The target is an acylphosphatase from Micrococcales, a small enzyme that hydrolyses acyl phosphates. The site is an exposed edge strand of its β-sheet, together with the adjoining sheet face and an acidic patch on a nearby helix.

Target sequence: MVRVHVVVHGMVQGVGFRFSARVEAQRHGVTGWVRNRSDGAVEAELEGEPAAIDRMLAWFDEGPPGASVSSMTSSDLEPTGEPGFRVLS

Starting minibinder, 93 residues long: PARHGPLRIRDRDKNPGYRERAREVERMYNDPELSNEEKRRIARELIRLVERELREARRRGADRDTIEDLEIELRILREVLRLVRENIRYERQ

Modelled complex:
Amino acid sequence: MVRVHVVVHGMVQGVGFRFSARVEAQRHGVTGWVRNRSDGAVEAELEGEPAAIDRMLAWFDEGPPGASVSSMTSSDLEPTGEPGFRVLS
Amino acid sequence: PARHGPLRIRDRDKNPGYRERAREVERMYNDPELSNEEKRRIARELIRLVERELREARRRGADRDTIEDLEIELRILREVLRLVRENIRYERQ
């Protein structure tokens, strides 16, 4: 199990990014959370098997239709083991 | 909240100079010889330099792609500073 913090910037809010991220997380068995930040970023923490996290990061780099991701940063975290995937405000 | 380990920067870069700078930022953040306080100082200085470059580019009427690349670099540097500040708080617990 690995956990990552990820931030995407660009045209990423108001395009269904957070709810699409939840669908993708459920598809890949990924837990964590996603939120909109006040600076316009979408921020998430993702926890799962290494291959599932790689797929999630590849998805975040593109986003849903209508999104335009200009940059993405990620950093490693210690896994928490918490279940579920939450969409936060 | 969590302590942030190794950083990776992925971008839609259209500028070779920007890619080189992104790698240098990754090396600085991921350098085990630098303390988080040193990383904070370096990140602040890099932000000042890019802010100056952006002002100069705007003043000379640089093209849109040049301005956008500098704006993206500045966002990435500010994100790095946020991570470093969080790591400092984590150390002090």

All structures here, and all verdicts on whether a replacement strengthens, weakens or maintains binding, come from computation rather than measurement.

In the starting model, the binder's strand runs alongside the target's edge strand. Backbone hydrogen bonds join binder G5 and P6 to target D76, binder R8 to target S74, and binder R10 to target M72. The binder's third helix lies against the sheet face, around target V7, H9 and R37. Every replacement below is in the binder and is compared with the best design so far, initially this one.

## Step 1: D13I

What does D13I do in the loop after the binder's strand?

It is predicted to impair binding severely. D13 has no stable contact with the target, yet with isoleucine the binder cannot be placed reliably. The contacts do not explain this, and the starting design stays.

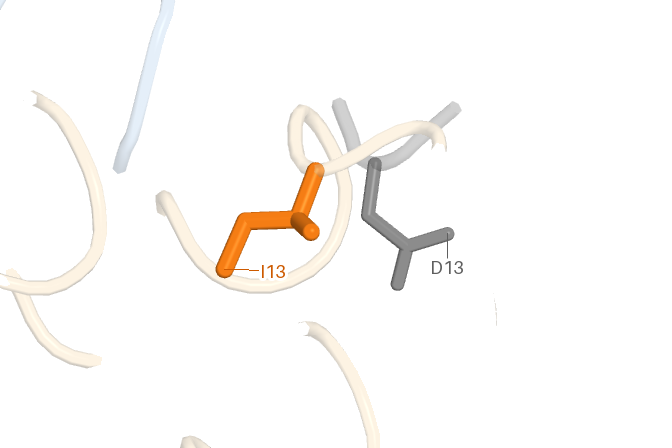
Close-up of D13I, with the old side chain gray and the new one orange; target residues, blue when shown, are too distant to appear. Each close-up shows one of several predicted models, with close polar atoms joined by dashes; the description keeps to bonds found in a majority of the models.

## Step 2: L7N

How does the strand respond to L7N?

Binding is predicted to be impaired, so L7 stays. The leucine only grazes target T73, S74 and S75, while asparagine makes no lasting contact and the binder docks differently. A nonpolar side chain here may help hold the strand in position.

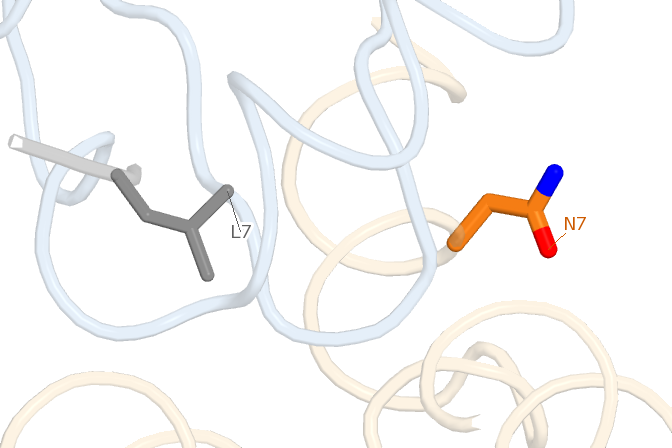
Close-up of L7N, with no target residue near enough to draw.

## Step 3: R10L

What follows from R10L, farther along the strand?

A large impairment of binding is predicted, and R10 is retained. The arginine pairs its backbone with target M72 and also rests against that residue; the leucine variant yields no dependable complex. Since leucine has the same backbone groups, the side chain probably matters too.

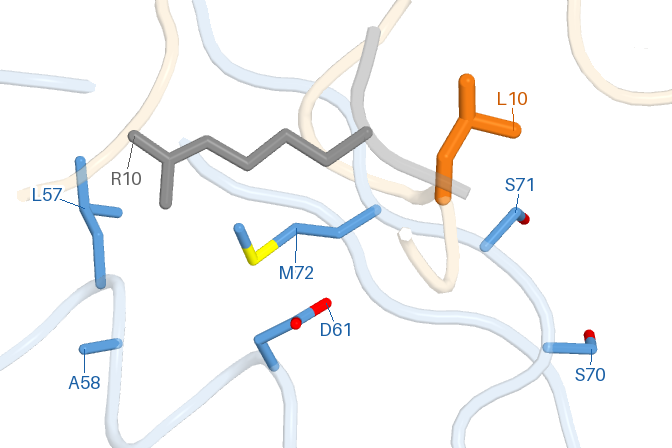
R10L with target L57, A58, D61, S70, S71 and M72.

## Step 4: R8A

What happens when R8A trims a strand side chain to a methyl group?

The replacement is predicted to impair binding greatly and is dropped. R8 forms a backbone hydrogen bond with target S74, but with A8 no convincing arrangement emerges. Alanine could make that bond in principle, so its small size or weak preference for strands may be responsible.

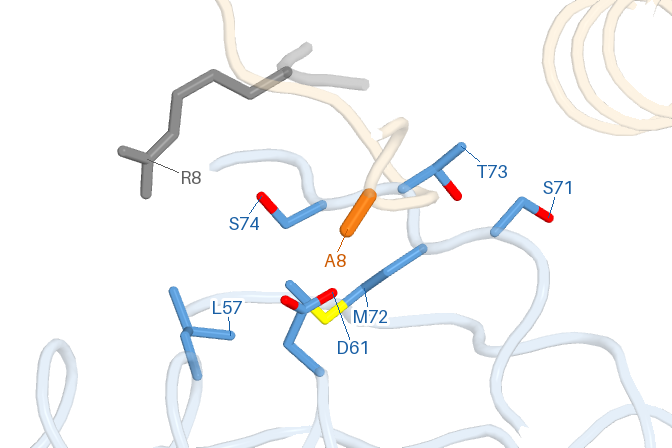
R8A with target L57, D61 and S71 through S74.

## Step 5: R8P

How does R8P fare at the same position?

It too is predicted to impair binding severely, leaving R8 in place. The pairing with target S74 disappears and the binder sits differently. Proline lacks a backbone amide hydrogen and restricts the chain's shape, both likely obstacles at a paired strand position.

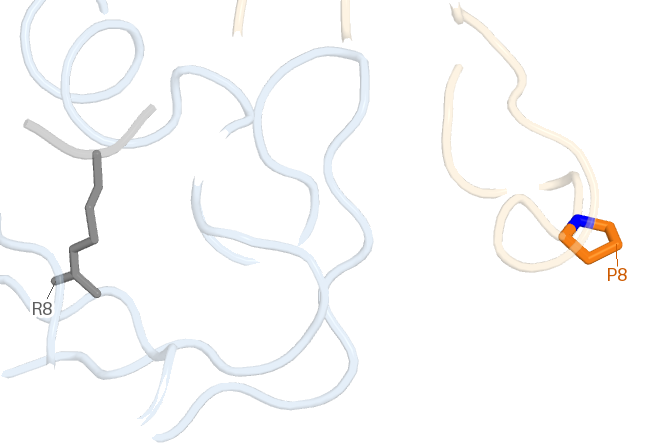
Close-up of R8P, with no target residue in drawing range.

## Step 6: G17E

What is the effect of G17E in the binder's first helix?

It is predicted to improve binding, and this variant becomes the best design so far. Neither residue has a steady contact with the target, and binder R12 stops resting on target V69. The contacts offer no explanation, but glutamate favors helices far more than flexible glycine does and may steady the binder's fold.

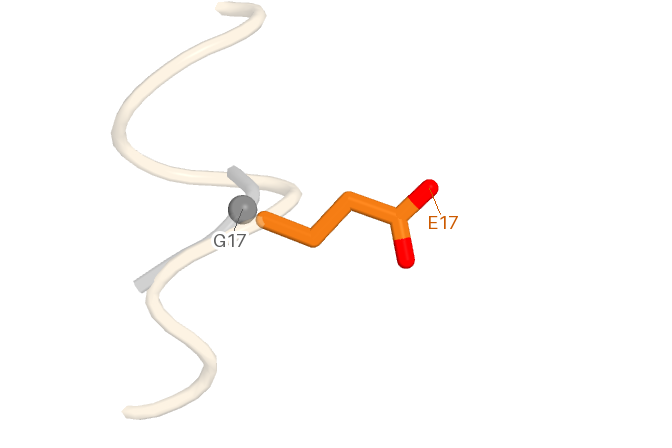
Close-up of G17E, with no target residue close enough to show.

## Step 7: L7Q

With E17 carried forward, what does L7Q do to the strand?

Binding is predicted to be greatly impaired, and leucine remains. Its light touch on target T73, S74 and S75 is lost, and the binder adopts another placement. Both amide side chains tried here fare poorly, which suggests that leucine's hydrophobic character supports the binding geometry.

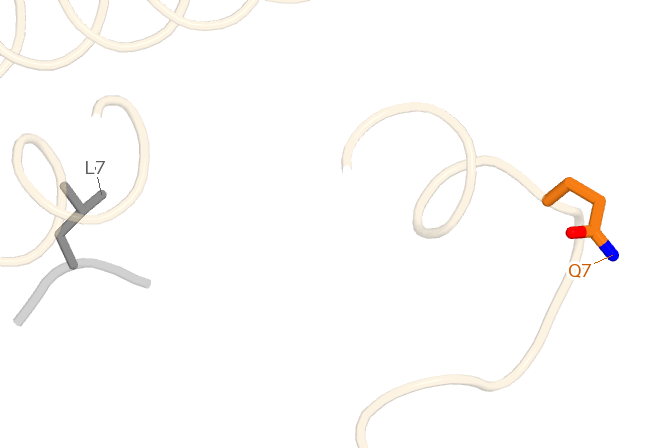
Close-up of L7Q, with no target residue near enough to appear.

## Step 8: G5N

What comes of G5N, which adds a side chain at the start of the strand?

The prediction is a large impairment of binding, so G5 stays. Glycine shares a backbone hydrogen bond with target D76, whereas asparagine holds no stable contact in a differently docked binder. Entry into the strand may depend on glycine's compactness or conformational freedom.

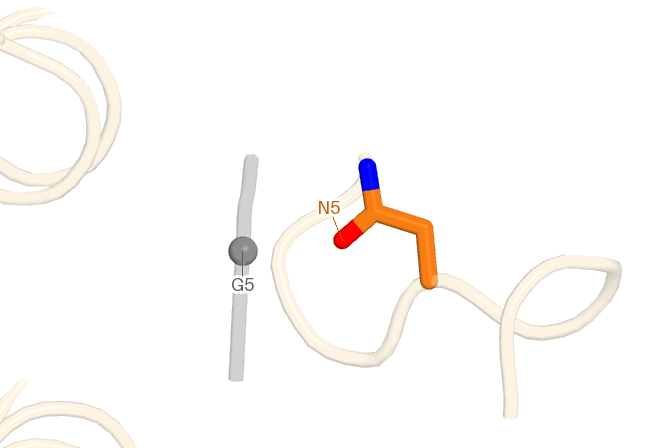
Close-up of G5N, with no target residue within drawing distance.

## Step 9: E79F

How does E79F in the third helix affect the design?

It is predicted to impair binding sharply and is set aside. E79 lies against target V7 and H9, hydrogen bonds to H9 and forms a salt bridge with target R37, although it also sits near the like-charged target D39. With phenylalanine, no reliable complex is found. Losing the polar interactions apparently outweighs any relief from repulsion.

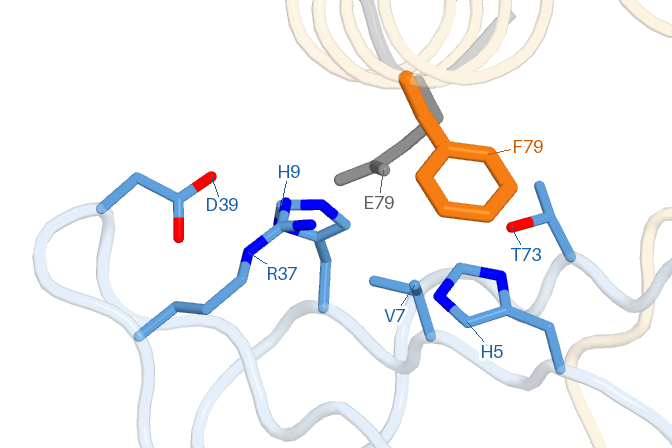
E79F with target H5, V7, H9, R37, D39 and T73.

## Step 10: D13I

What does the loop replacement D13I do in the design carrying E17?

This time it is predicted to improve binding, and I13 joins E17 in the best design so far. Position 13 has no steady target contact before or after. Elsewhere, binder R3 loses a salt bridge to target E45 and its contact with target L77, while binder I9 eases away from target T73.

These losses do not account for a gain. The only sequence difference from step 1 is G17E, so the computed effect of a replacement can reverse with its background.

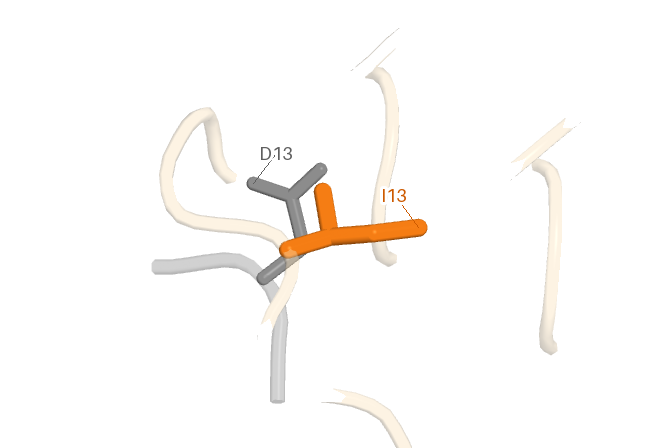
Close-up of D13I, with no target residue close enough to draw.

## Step 11: P6D

What results from P6D, early in the strand?

Binding is predicted to be impaired, and proline is kept. Both residues make a backbone hydrogen bond with target D76. Proline also nestles against that residue, whereas aspartate brings a negative charge close to it. Lost packing and added repulsion are plausible causes.

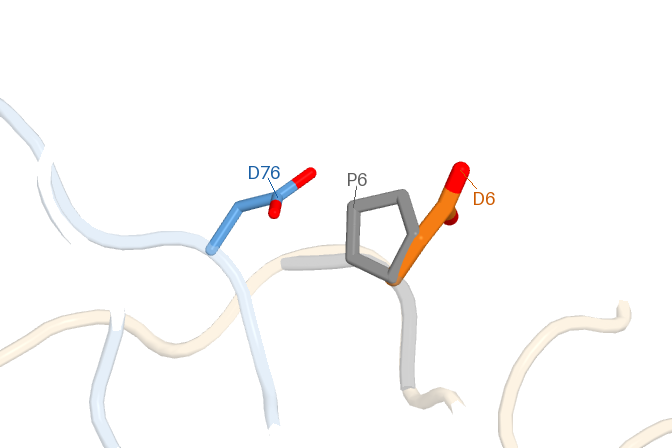
P6D with target D76.

## Step 12: D11S

How does D11S play out at the end of the strand?

It is predicted to improve binding and is carried forward with I13 and E17. Serine, like aspartate, only brushes target S70 and S71, but binder R3 regains its salt bridge with target E45 and its packing against target L77. Serine may suit the strand better, though the local contacts do not establish a cause.

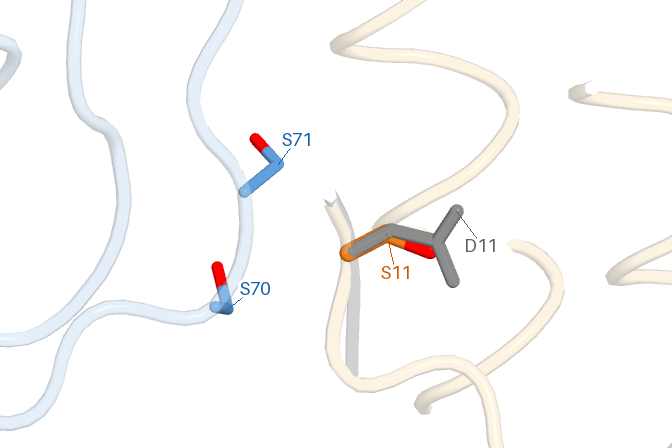
D11S with target S70 and S71.

## Step 13: R12N

What happens with R12N, just beyond the strand?

Predicted binding is essentially unchanged, and R12 stays. Arginine forms salt bridges with target D61 and E62 and hydrogen bonds to the D61 backbone. Asparagine bonds to the backbone of target V69 instead, while preserving the backbone pairing and packing with target S70.

Binder R10 also settles against target D61, and binder R3 releases target E45 and L77. The salt bridges from position 12 thus appear replaceable.

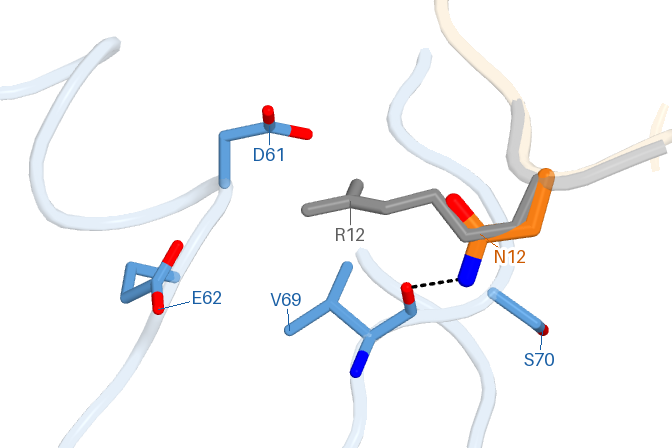
R12N with target D61, E62, V69 and S70.

## Step 14: R8H

How does the strand take R8H?

Binding is predicted to remain about the same, so the replacement is not adopted. In the best design so far, R8 supplements its backbone bond to target S74 with a further hydrogen bond there and a salt bridge to target D76. Histidine keeps only the backbone bond, and binder R3 again loses target E45 and L77.

Taken with alanine and proline, which were tried on an earlier background, this suggests that sustaining the strand pairing matters more here than positive charge.

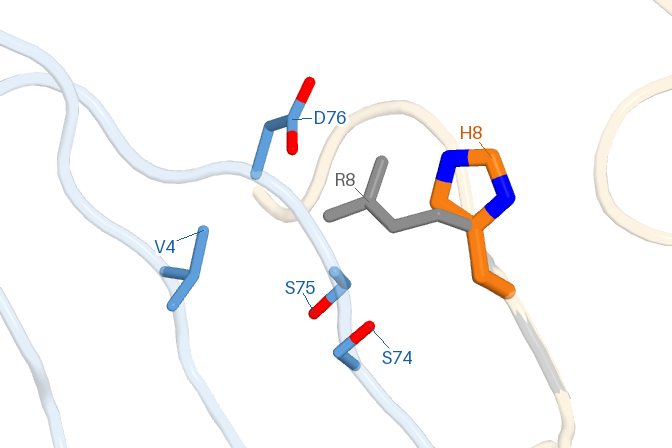
R8H with target V4, S74, S75 and D76.

## Step 15: R10V

What does R10V do in the strand?

It is predicted to impair binding heavily, and arginine remains. R10 has backbone pairing and packing with target M72, while the valine variant has no trustworthy placement. Valine generally suits strands, so this result and that of leucine point toward a need for arginine's length or polarity.

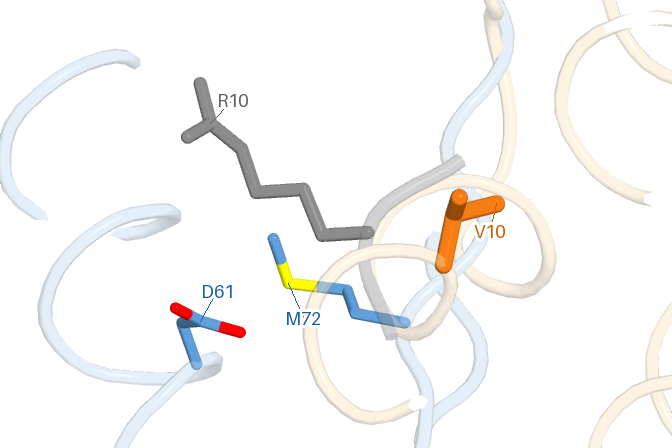
R10V with target D61 and M72.

## Step 16: E79W

What is the outcome of E79W in the third helix?

The replacement is predicted to impair binding and is not kept. Tryptophan spreads over target H5, V7, H9, R37, E43 and T73, but gives up glutamate's hydrogen bond to H9 and salt bridge to R37. Binder L7 gains packing against target T73, while binder R10 loses its packing against target M72 and binder R3 parts from target E45 and L77.

As with phenylalanine, aromatic bulk seems a poor substitute for matched polar interactions.

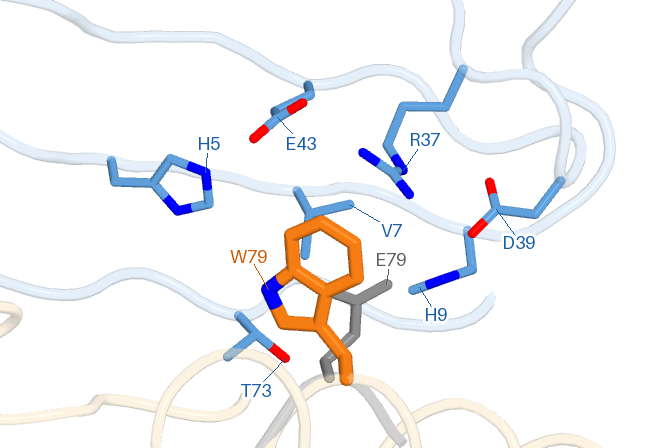
E79W with target H5, V7, H9, R37, D39, E43 and T73.

## Step 17: I9A

What follows when I9A shortens a strand side chain?

A severe impairment of binding is predicted, so I9 stays. Isoleucine only skims target M72 and T73, yet the alanine variant cannot be docked with confidence. Such light contact hardly explains the effect; the branched side chain may instead support the strand within the binder.

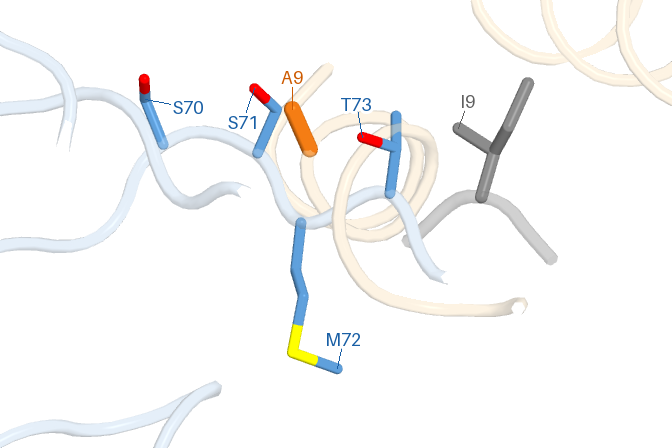
I9A with target S70, S71, M72 and T73.

## Step 18: I42R

How does I42R in the second helix affect binding?

It is predicted to leave binding much as it is, and I42 is retained. Neither side chain engages the target steadily, which is consistent with tolerance of this large chemical change.

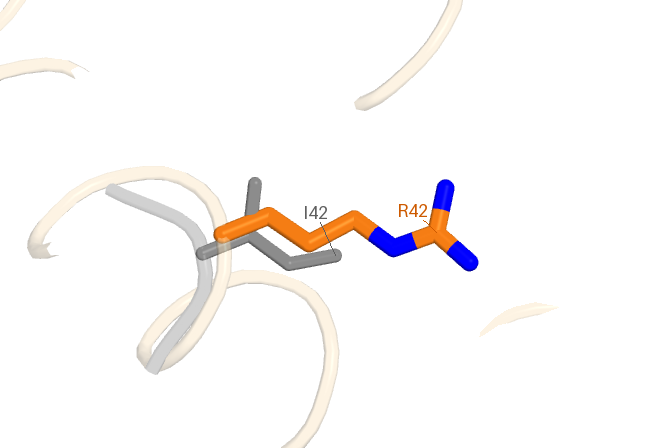
Close-up of I42R, with no target residue near enough to show.

## Step 19: R12V

What does R12V do in the loop after the strand?

Predicted binding holds roughly level, and the best design so far keeps R12. Valine gives up the interactions with target D61 and E62 but maintains backbone pairing and packing with target S70. Binder R10 shifts its packing from target M72 to D61. As with asparagine, the preserved S70 contacts and this adjustment by R10 may be enough.

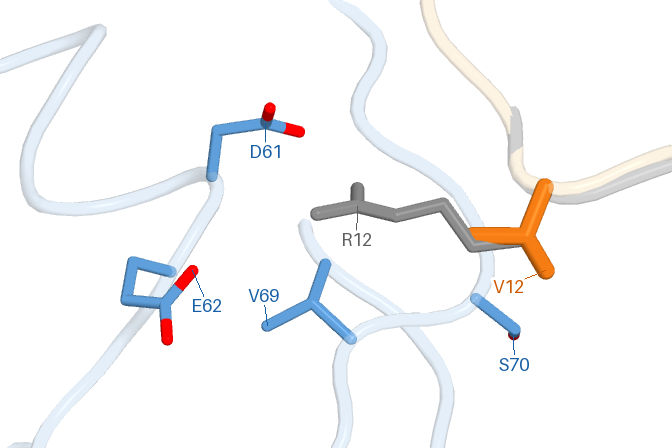
R12V with target D61, E62, V69 and S70.

## The final design

The best design overall is the one from step 12, carrying D11S, D13I and G17E. Its predicted binding is greatly improved over the start, and its interface is modelled with confidence.

Final sequence: PARHGPLRIRSRIKNPEYRERAREVERMYNDPELSNEEKRRIARELIRLVERELREARRRGADRDTIEDLEIELRILREVLRLVRENIRYERQ

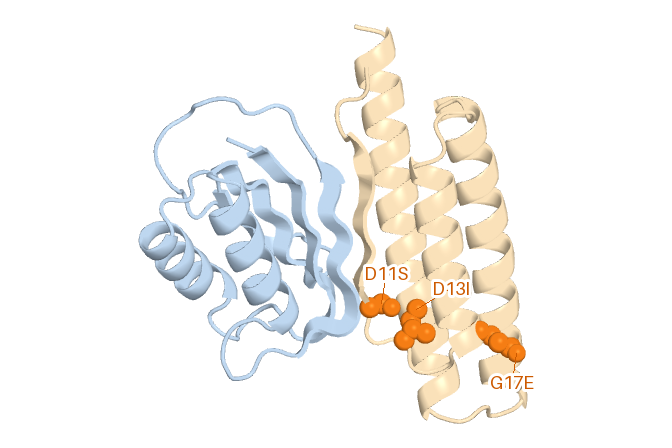
The whole final complex, with the target pale blue, the binder pale orange and the side chains that differ from the start as orange spheres.

## What this target wants

The predictions favor a binder that extends the target's sheet by pairing its backbone with target S70, M72, S74 and D76. On the binder's strand, they prefer glycine at 5, proline at 6, sizeable hydrophobic side chains at 7 and 9, and the long, charged arginine at 10. Binder position 8 accepts arginine or histidine, and position 12 accepts arginine, asparagine or valine, all of which preserve the pairing.

On the sheet face, the models favor glutamate at binder 79, matched to target H9 and R37. Around it, binder I72 and I76 rest on target S70 and S71, binder R75 lies against target H9, and binder R82 forms a salt bridge with target D39. Binder R3 and H4 add contacts near target L77. None of these supporting positions is varied, so their preferences remain open.

The predictions disfavor asparagine at binder 5, aspartate at 6, polar amides at 7, alanine or proline at 8, alanine at 9, shorter nonpolar residues at 10 and aromatic rings at 79. They favor serine at 11, glutamate at 17 and, once E17 is present, isoleucine at 13. These last residues have little or no contact with the target, which suggests that they help by shaping the binder that presents the interface.